Designing a minibinder for a Stigmatella methyltransferase

A tryptophan flanked by an arginine and a histidine stands out on a helical stretch of our target, a type 11 methyltransferase from Stigmatella. Around it, oily and aromatic side chains mingle with positive charges. We start with a 74-residue helical minibinder and try mutations, each time on the running best. The structures and the effects on binding all come from a computer model, not from measurements.

Target sequence: MLEEHALVCETNGHPVGARWGILDFSPPGSPHAFGPWVTRLYDTLLVRWHQPRLFGVSPRTLVEFHLRAMELARGGTILDVPCGSGIFSIGAAAQAGVRHYLGVDISLPMLQVARKRCTRYGLESTLARAELCALPLAAESVDVVICSLGLQFIERREAGLREMRRVLRPGGWLLGVAPALGLHPRYDQRHALRARKDFPVAPAELGAEFKLARLVLDEPLRTQGALVFWKAQAL

Starting binder: DEDEEFLKSLSREQLYNLLIEFAKKVEKNEYLKEFYSKKAINRFYKALKKYKDDSDKLIDALFSFGNSFGEKFN

Predicted structure:
């Protein structure tokens, strides 16, 4: 439970309930994802085979990226959104000495896996089901936000960027990774053929998009395969 | 390896049932089926049926199926 007064939910005027860090299971009638065990295998498939082959990214690059984000959050609070199962982030957060890990995702089965992983690593954590564009966190309450492979699911990226900036303390860091078109033929081909499109980032526009959200790129964008990696600082 | 630890913690019957359920969900998943051929999925089912009584070979079948990702786009 987070009792620090800077962590308050502003949505609907209700404070954040810290009921051991996980919101309840989906309401009746919600689309069912897989059960936790099937979700665990799905996560394995995505990480071991899907992401490397679709994006042309090495798992080592993703591990190193998460470690860098967690090092910036040493002794502090990091928000991981979307956290998924936390396969790259939770171990890295524990290794880096993060004081408190906040994991946010829309998928309750993923959060169940993330909870078990947090317990395995002895990581002080709060897990919540919420949308990236409506975070249940007070303004200026976290030191670092990591957004790994999440922005491509948001058509109106500016709303997500504003929410992540809102929860960051001044001088805090936003790190993230998302796919872009024009960098990797396999991703481009699959994106063109998908029945349901994602919303890849435009690298040439990303700096301006960050600036509108009161974030400033700290270094040149880095790419591997179809993926664009960034580090930005909250103004 | 967390994946292998998880899989080895299951009984043979639990593992078999889980892998069958997983294969069915992958086969029906509109996103994932873009990356696995029907042939690869059928090979996975065949391996599961053949090795249903051998946990180590069931785990090998899962990893062999995972390694088939993208074969139809070589």
């Amino acid at each position: 439970m987070l009792e620090e007064h800077a962590l308050v939910c502003e949505t609907n005027g209700h404070p954040v309930g810290a009921r051991w860090g996980i919101l309840d299971f989906s309401p009746p009638g919600s689309p069912h994802a897989f059960g936790p065990w099937v979700t665990r295998l799905y996560d394995t498939l995505l990480v071991r085979w899907h992401q490397p082959r679709l994006f042309g990214v090495s798992p080592r690059t993703l591990v190193e990226f998460h470690l860098r984000a967690m090092e910036l959050a040493r002794g502090g609070t990091i928000l991981d959104v979307p956290c998924g199962s936390g396969i790259f982030s939770i171990g890295a957060a524990a290794q880096a000495g993060v004081r408190h890990y906040l994991g946010v995702d829309i998928s309750l089965p993923m959060l169940q896996v993330a909870r078990k992983r947090c317990t395995r690593y002895g990581l002080e954590s709060t897990l919540a089901r919420a949308e990236l564009c409506a975070l249940p966190l007070a303004a200026e309450s976290v030191d670092v936000v990591i957004c790994s492979l999440g922005l491509q699911f948001i058509e109106r990226r500016e709303a997500g960027l504003r929410e992540m900036r809102r929860v960051l303390r001044p001088g805090g860091w936003l790190l993230g990774v998302a796919p872009a078109l024009g960098l990797h033929p396999r991703y481009d081909q699959r994106h063109a053929l998908r029945a349901r499109k994602d919303f890849p980032v435009a690298p040439a526009e990303l700096g301006a998009e960050f600036k509108l959200a009161r974030l400033v790129l700290d270094e040149p964008l880095r790419t591997q395969g179809a993926l664009v990696f960034w580090k930005a600082q909250a103004l | 390896d967390e994946d292998e630890e998880f899989l080895k913690s299951l009984s043979r019957e639990q593992l078999y049932n889980l892998l069958i359920e997983f294969a069915k969900k992958v086969e029906k998943n509109e996103y994932l089926k873009e990356f696995y051929s029907k042939k690869a999925i059928n090979r996975f089912y065949k391996a599961l049926k053949k090795y249903k009584d051998d946990s180590d070979k069931l785990i090998d079948a899962l990893f062999s199926f995972g390694n088939s990702f993208g074969e139809k786009f070589n």

That tryptophan is the target's W49, and the binder's F63, N67 and F69 gather around it. The binder's second helix lies against target W37, V38, L41, Y42 and L45, while its acidic N-terminus pairs with target R40, R48, R117 and R120. Below, mutated residues always belong to the binder, and the residues they contact belong to the target.

1. The first candidate combines E2L and F6Y. E2 forms salt bridges with R117 and R120 and a backbone hydrogen bond to R40, while F6 rests against W37 and R40. Predicted affinity decreases, and the model cannot place the binder reliably. Leucine cannot pair with arginine, which may be the problem, though the added hydroxyl at position 6 could also contribute.

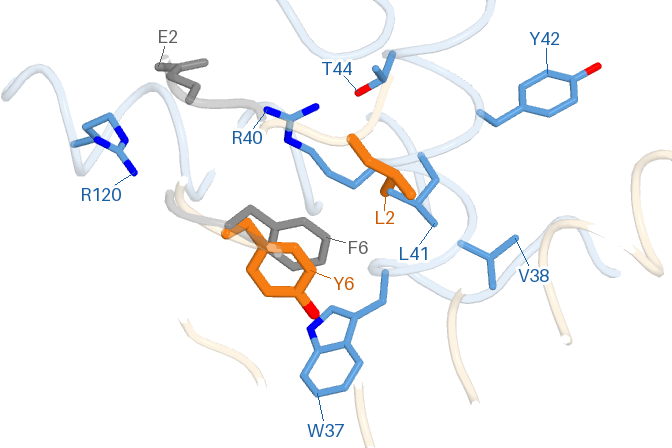
E2L and F6Y overlaid on the earlier pose near target W37, R40 and R120, with old side chains in gray, new ones in orange and target residues in blue. Each close-up shows one of several predicted models, with close polar atoms joined by dashes; some don't hold up in repeat predictions, and the text doesn't count them.

2. Next come L7Q and G70A. L7 only grazes L41, and G70, in a loop, has no lasting contact with the target. The pair is predicted to be very damaging, leaving no convincing complex. The contacts do not explain this, although either residue might help the binder hold its shape.

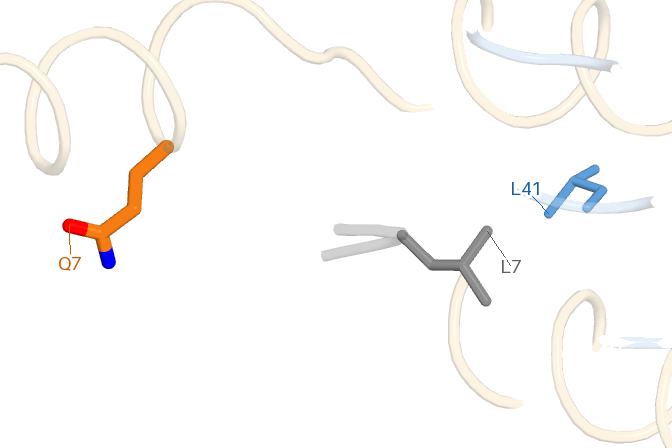
L7Q overlaid on the earlier pose beside target L41.

3. D1Y and L19W introduce aromatic rings. D1 makes a salt bridge with R48, and L19 sits at the edge of L41. This candidate ranks far lower, and its position on the target is uncertain. The lost charge pair or crowding by tryptophan could be responsible.

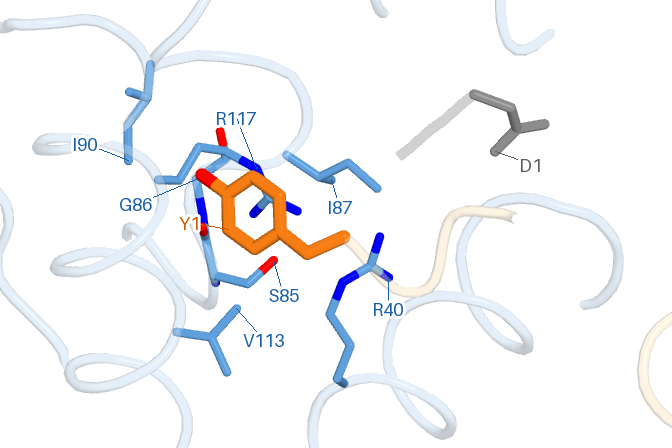
D1Y overlaid on the earlier pose, with target R40, I87 and R117.

4. This candidate carries E21K, F22Q and Y36V. E21 touches V38, F22 lies across L41, Y42 and L45, and Y36 also meets L45. The predicted effect is strongly negative, with no dependable binding geometry. Removing aromatic rings from this oily patch is a plausible cause, but so is adding lysine to a binder facing many arginines.

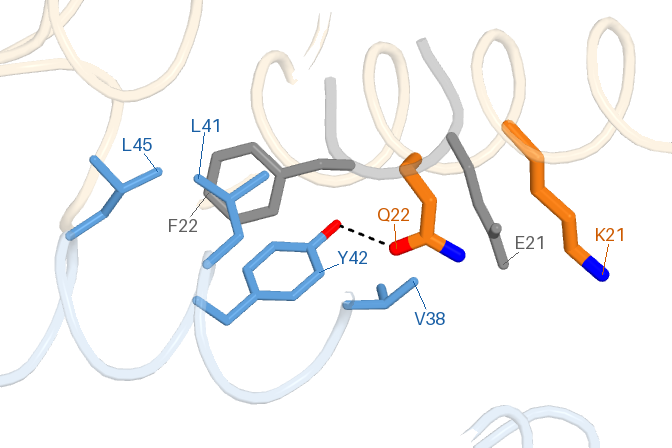
F22Q and E21K with target V38, L41, Y42 and L45.

5. Y31F removes a single hydroxyl from a residue that both leans on H50 and hydrogen bonds to it. The mutation is predicted to diminish binding, and the model loses confidence in the complex. Since the ring remains, the hydrogen bond to the histidine probably matters in its own right.

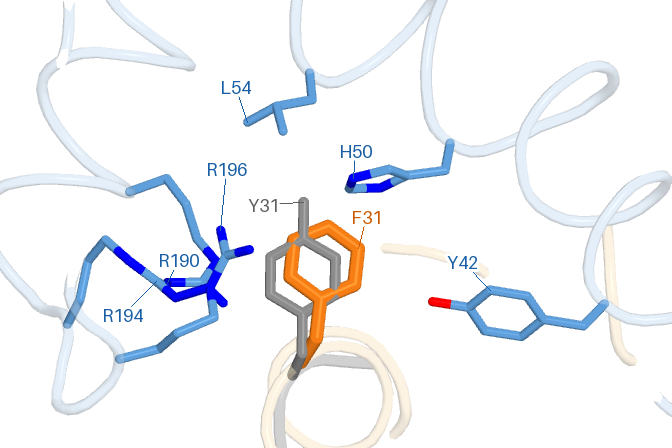
Y31F with target Y42, H50, L54 and R190.

6. E2V replaces the glutamate that pairs with R117 and R120, and F35L replaces a ring nestled against H50, L54 and R190. The candidate ranks lower and has no reliable placement. Both hydrophobic substitutions at position 2 have now accompanied a decline, suggesting that the charge is useful, though neither is tested alone.

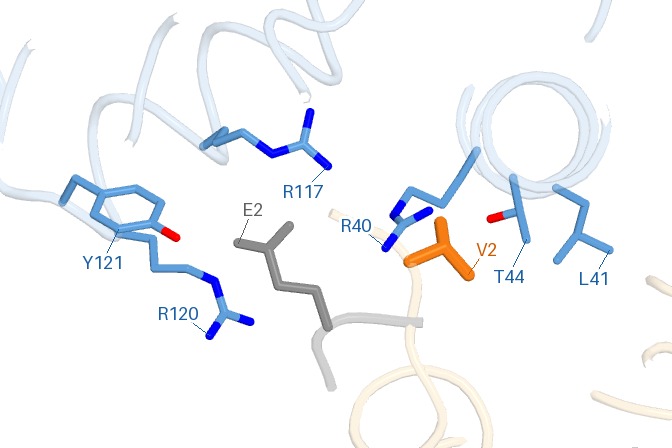
E2V overlaid on the earlier pose near target R40, R117 and R120.

7. L32F enlarges a side chain in the binder's third helix that touches Y42 and L45. Predicted affinity increases, and this becomes the running best. F32 keeps those contacts and reaches H50 as well. Nearby, binder Y31 picks up L46, and binder Y36 leaves L45 to pack against H50 and hydrogen bond with it. The broader ring seems to fill the space between Y42 and H50 better, helping its neighbors settle around the histidine.

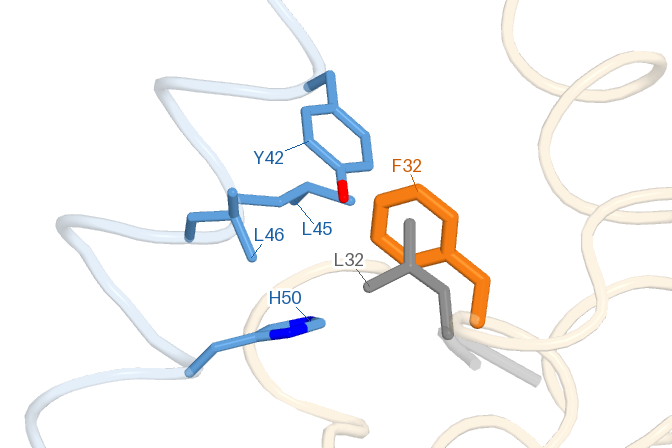
L32F among target Y42, L45, L46 and H50.

8. F65I swaps the ring that rests on L45 for a branched aliphatic side chain. Predicted affinity falls sharply, and no clear binding mode emerges. Being hydrophobic is evidently not enough here. The flat ring may be needed to reach L45 or to support the binder's own core.

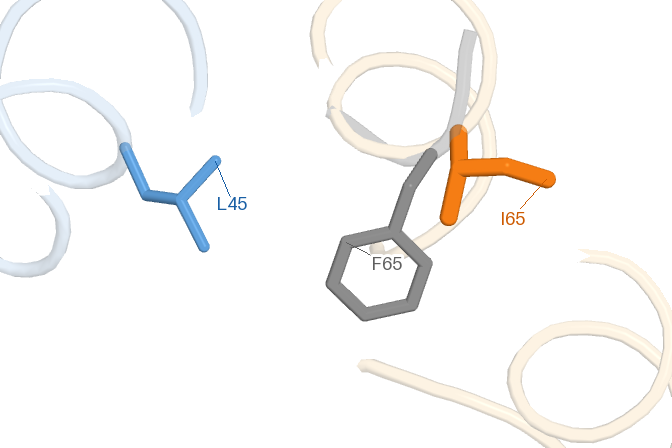
F65I overlaid on the earlier pose beside target L45.

9. G66V adds a side chain where the binder's fifth helix brushes L45, W49 and R53. The mutation is predicted to be highly damaging, and the model cannot settle on a complex. Glycine probably lets this helix come close to the target, leaving little room for valine.

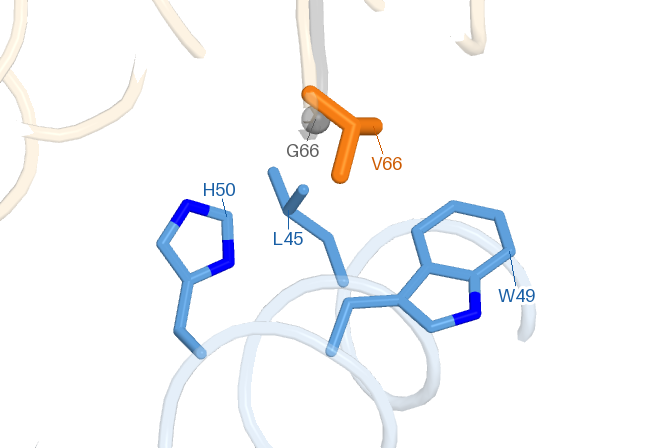
G66V with target L45, W49 and H50.

10. L10F and F35V add one ring and remove another. L10 touches W37, while F35 now lies against L54 and R190. The combination is predicted to be advantageous and becomes the running best. F10 stays on W37, V35 only skims H50 and R190, and binder F73 gains R186. Binder E2 loses its backbone hydrogen bond to R40, and Y31 loses L46. A wider surface against the tryptophan may help, or the smaller valine may let the C-terminal loop settle, but the two effects cannot be separated.

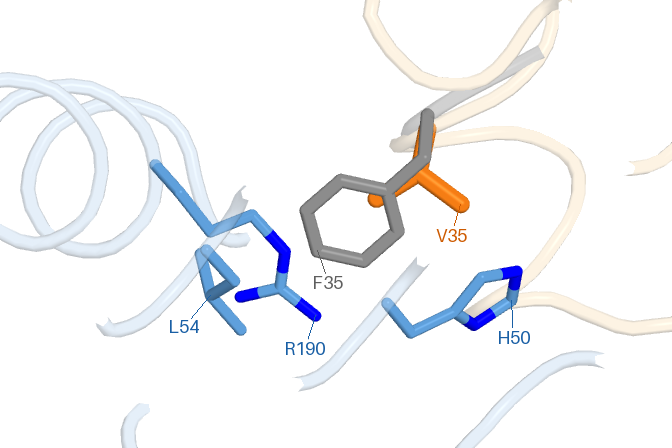
F35V with target H50, L54 and R190.

11. F10L restores leucine against W37, and N67K changes a residue that packs on W49 and hydrogen bonds to both W49 and R53. The predicted effect is negative, so the running best stands. L10 still touches W37, and binder E2 regains its bond to R40. K67 keeps the W49 packing and the backbone hydrogen bond to R53 but loses asparagine's side-chain bonds. Either that loss or the smaller residue at position 10 could explain the decline.

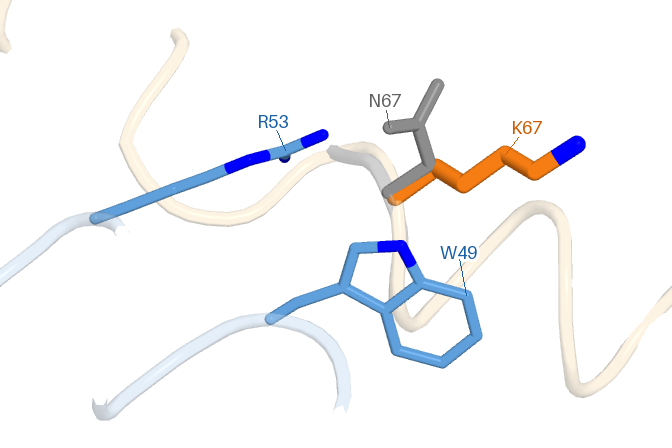
N67K beside target W49 and R53.

12. F10V and F69L both trade rings for smaller side chains. F10 covers W37, while F69 lies against H50 and R53 and makes a backbone hydrogen bond to R53. The candidate ranks much lower, without a trustworthy complex. Thinner packing at both ends of the interface is a likely cause, though one mutation may dominate.

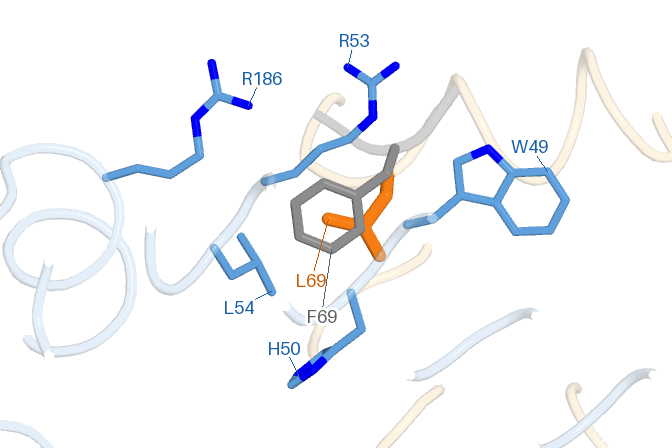
F69L with target W49, H50, R53 and L54.

13. L18F, G66S and F69W each add bulk. L18 contacts W37 and L41, G66 lightly touches L45 and W49, and F69 meets H50 and R53. Together they are predicted to diminish binding greatly, and the placement becomes unreliable. Crowding at position 66 would agree with the valine result, but either larger ring might also fit poorly.

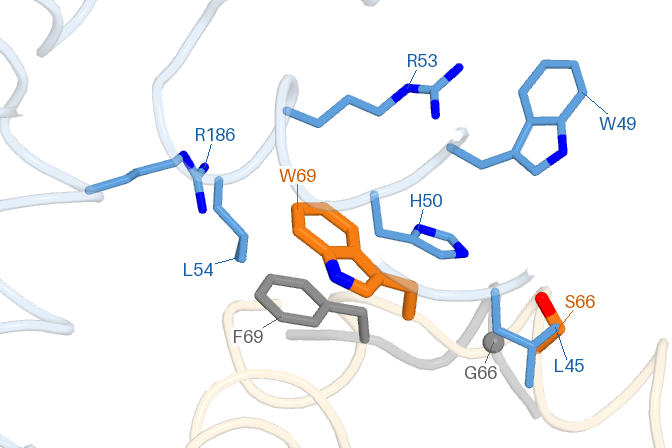
F69W and G66S with target L45, W49, H50 and R53.

14. Now L18I joins G66F and F73T. L18 sits on W37 and L41, G66 lies close to L45 and W49, and F73 rests on R186 and Q189. Predicted affinity drops steeply, with no credible arrangement of the two proteins. Every replacement of G66 has accompanied a large loss, so phenylalanine there is a suspect, although the other mutations may add to it.

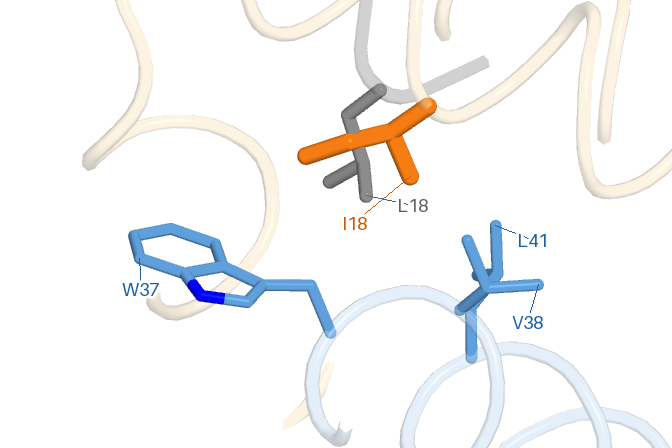
L18I with target W37, V38 and L41.

15. E34R reverses a charge, and F65M replaces the ring on L45. E34 forms a salt bridge with R190, touches R194 and hydrogen bonds to the backbone of A195. The predicted effect is severely negative, and the binding mode is left unresolved. Arginine could be repelled by the target's arginines, and methionine, like isoleucine, may be a poor substitute for F65.

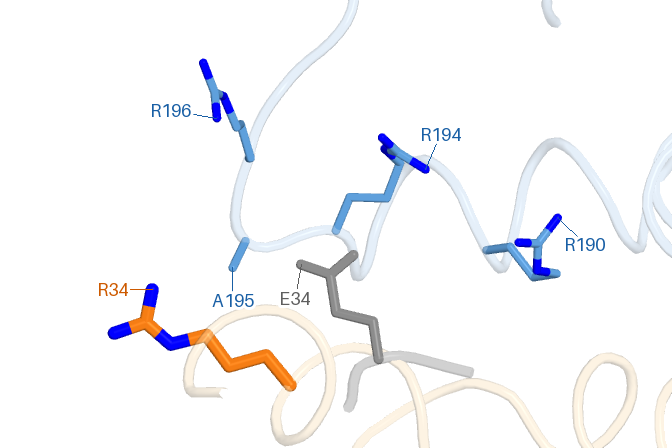
E34R with target R190, R194, A195 and R196.

16. D3T and N67P alter two polar contacts. D3 bridges R40 and R48 and hydrogen bonds to T44, while N67 bonds to W49 and R53. The candidate ranks far lower and cannot be docked with confidence. Threonine lacks the charge for those salt bridges, and proline may distort the end of the fifth helix.

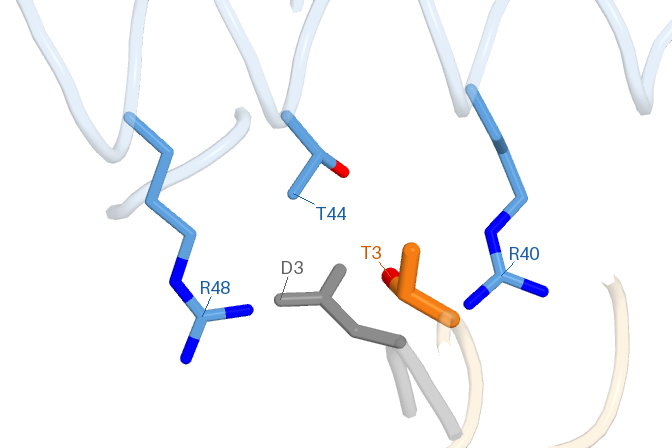
D3T with target R40, T44 and R48.

17. This candidate combines L62Y, N67K and F69Y. L62 barely reaches L41 and L45, N67 bonds to W49 and R53, and F69 lies against H50 and R53. The set is predicted to boost binding and becomes the running best. Y62 packs against L41, T44 and L45 and hydrogen bonds to the backbone of L41. Y69 keeps the old ring's contacts, while K67 again gives up the side-chain hydrogen bonds. Elsewhere, binder L19 closes on L41 and F73 moves from R186 to R190. The new contacts make Y62 the most plausible contributor, but none of these mutations is tested alone.

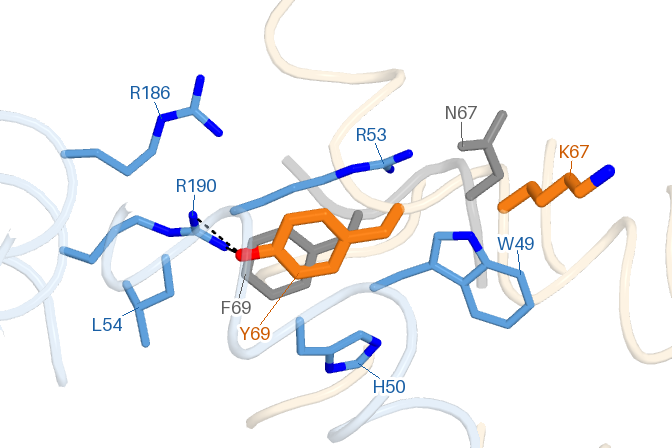
F69Y and N67K with target W49, H50, R53 and R190.

Candidate 17 is the best design overall, carrying L10F, L32F, F35V, L62Y, N67K and F69Y. It ranks far above the starting binder in predicted binding, and its modelled interface is confident.

Final binder: DEDEEFLKSFSREQLYNLLIEFAKKVEKNEYFKEVYSKKAINRFYKALKKYKDDSDKLIDAYFSFGKSYGEKFN

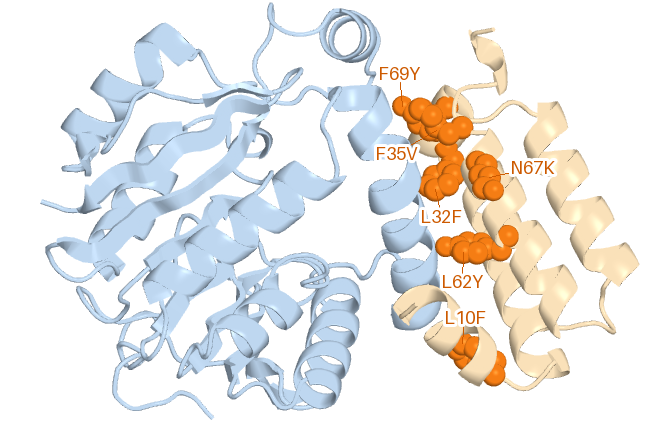
The final complex, with the target in pale blue, the binder in pale orange and side chains that differ from the start as orange spheres.

What does this target want from a binder? The predictions favor broad hydrophobic and aromatic cover over its helical face. In the final design, binder F6, F10 and L18 cover target W37, while F22, Y62 and F65 share L45. Binder F63 and K67 lie against target W49, and Y31, F32, Y36 and Y69 surround H50. Single mutations give the clearest support for phenylalanine at 32 and 65, tyrosine's hydroxyl at 31 and glycine at 66. The other substitutions in the final design are supported only in combination.

The predictions also favor keeping acids at binder positions 1, 2 and 3, facing target R40, R48 and R117, though that evidence too comes from combined mutations. They argue against putting arginine at 34 near target R190, stripping the rings at 22 or 69, or adding proline at 67, with the same caveat. Above all, they favor keeping the ring at 65 and avoiding bulk at 66, where the binder appears to need a close approach to target L45 and W49.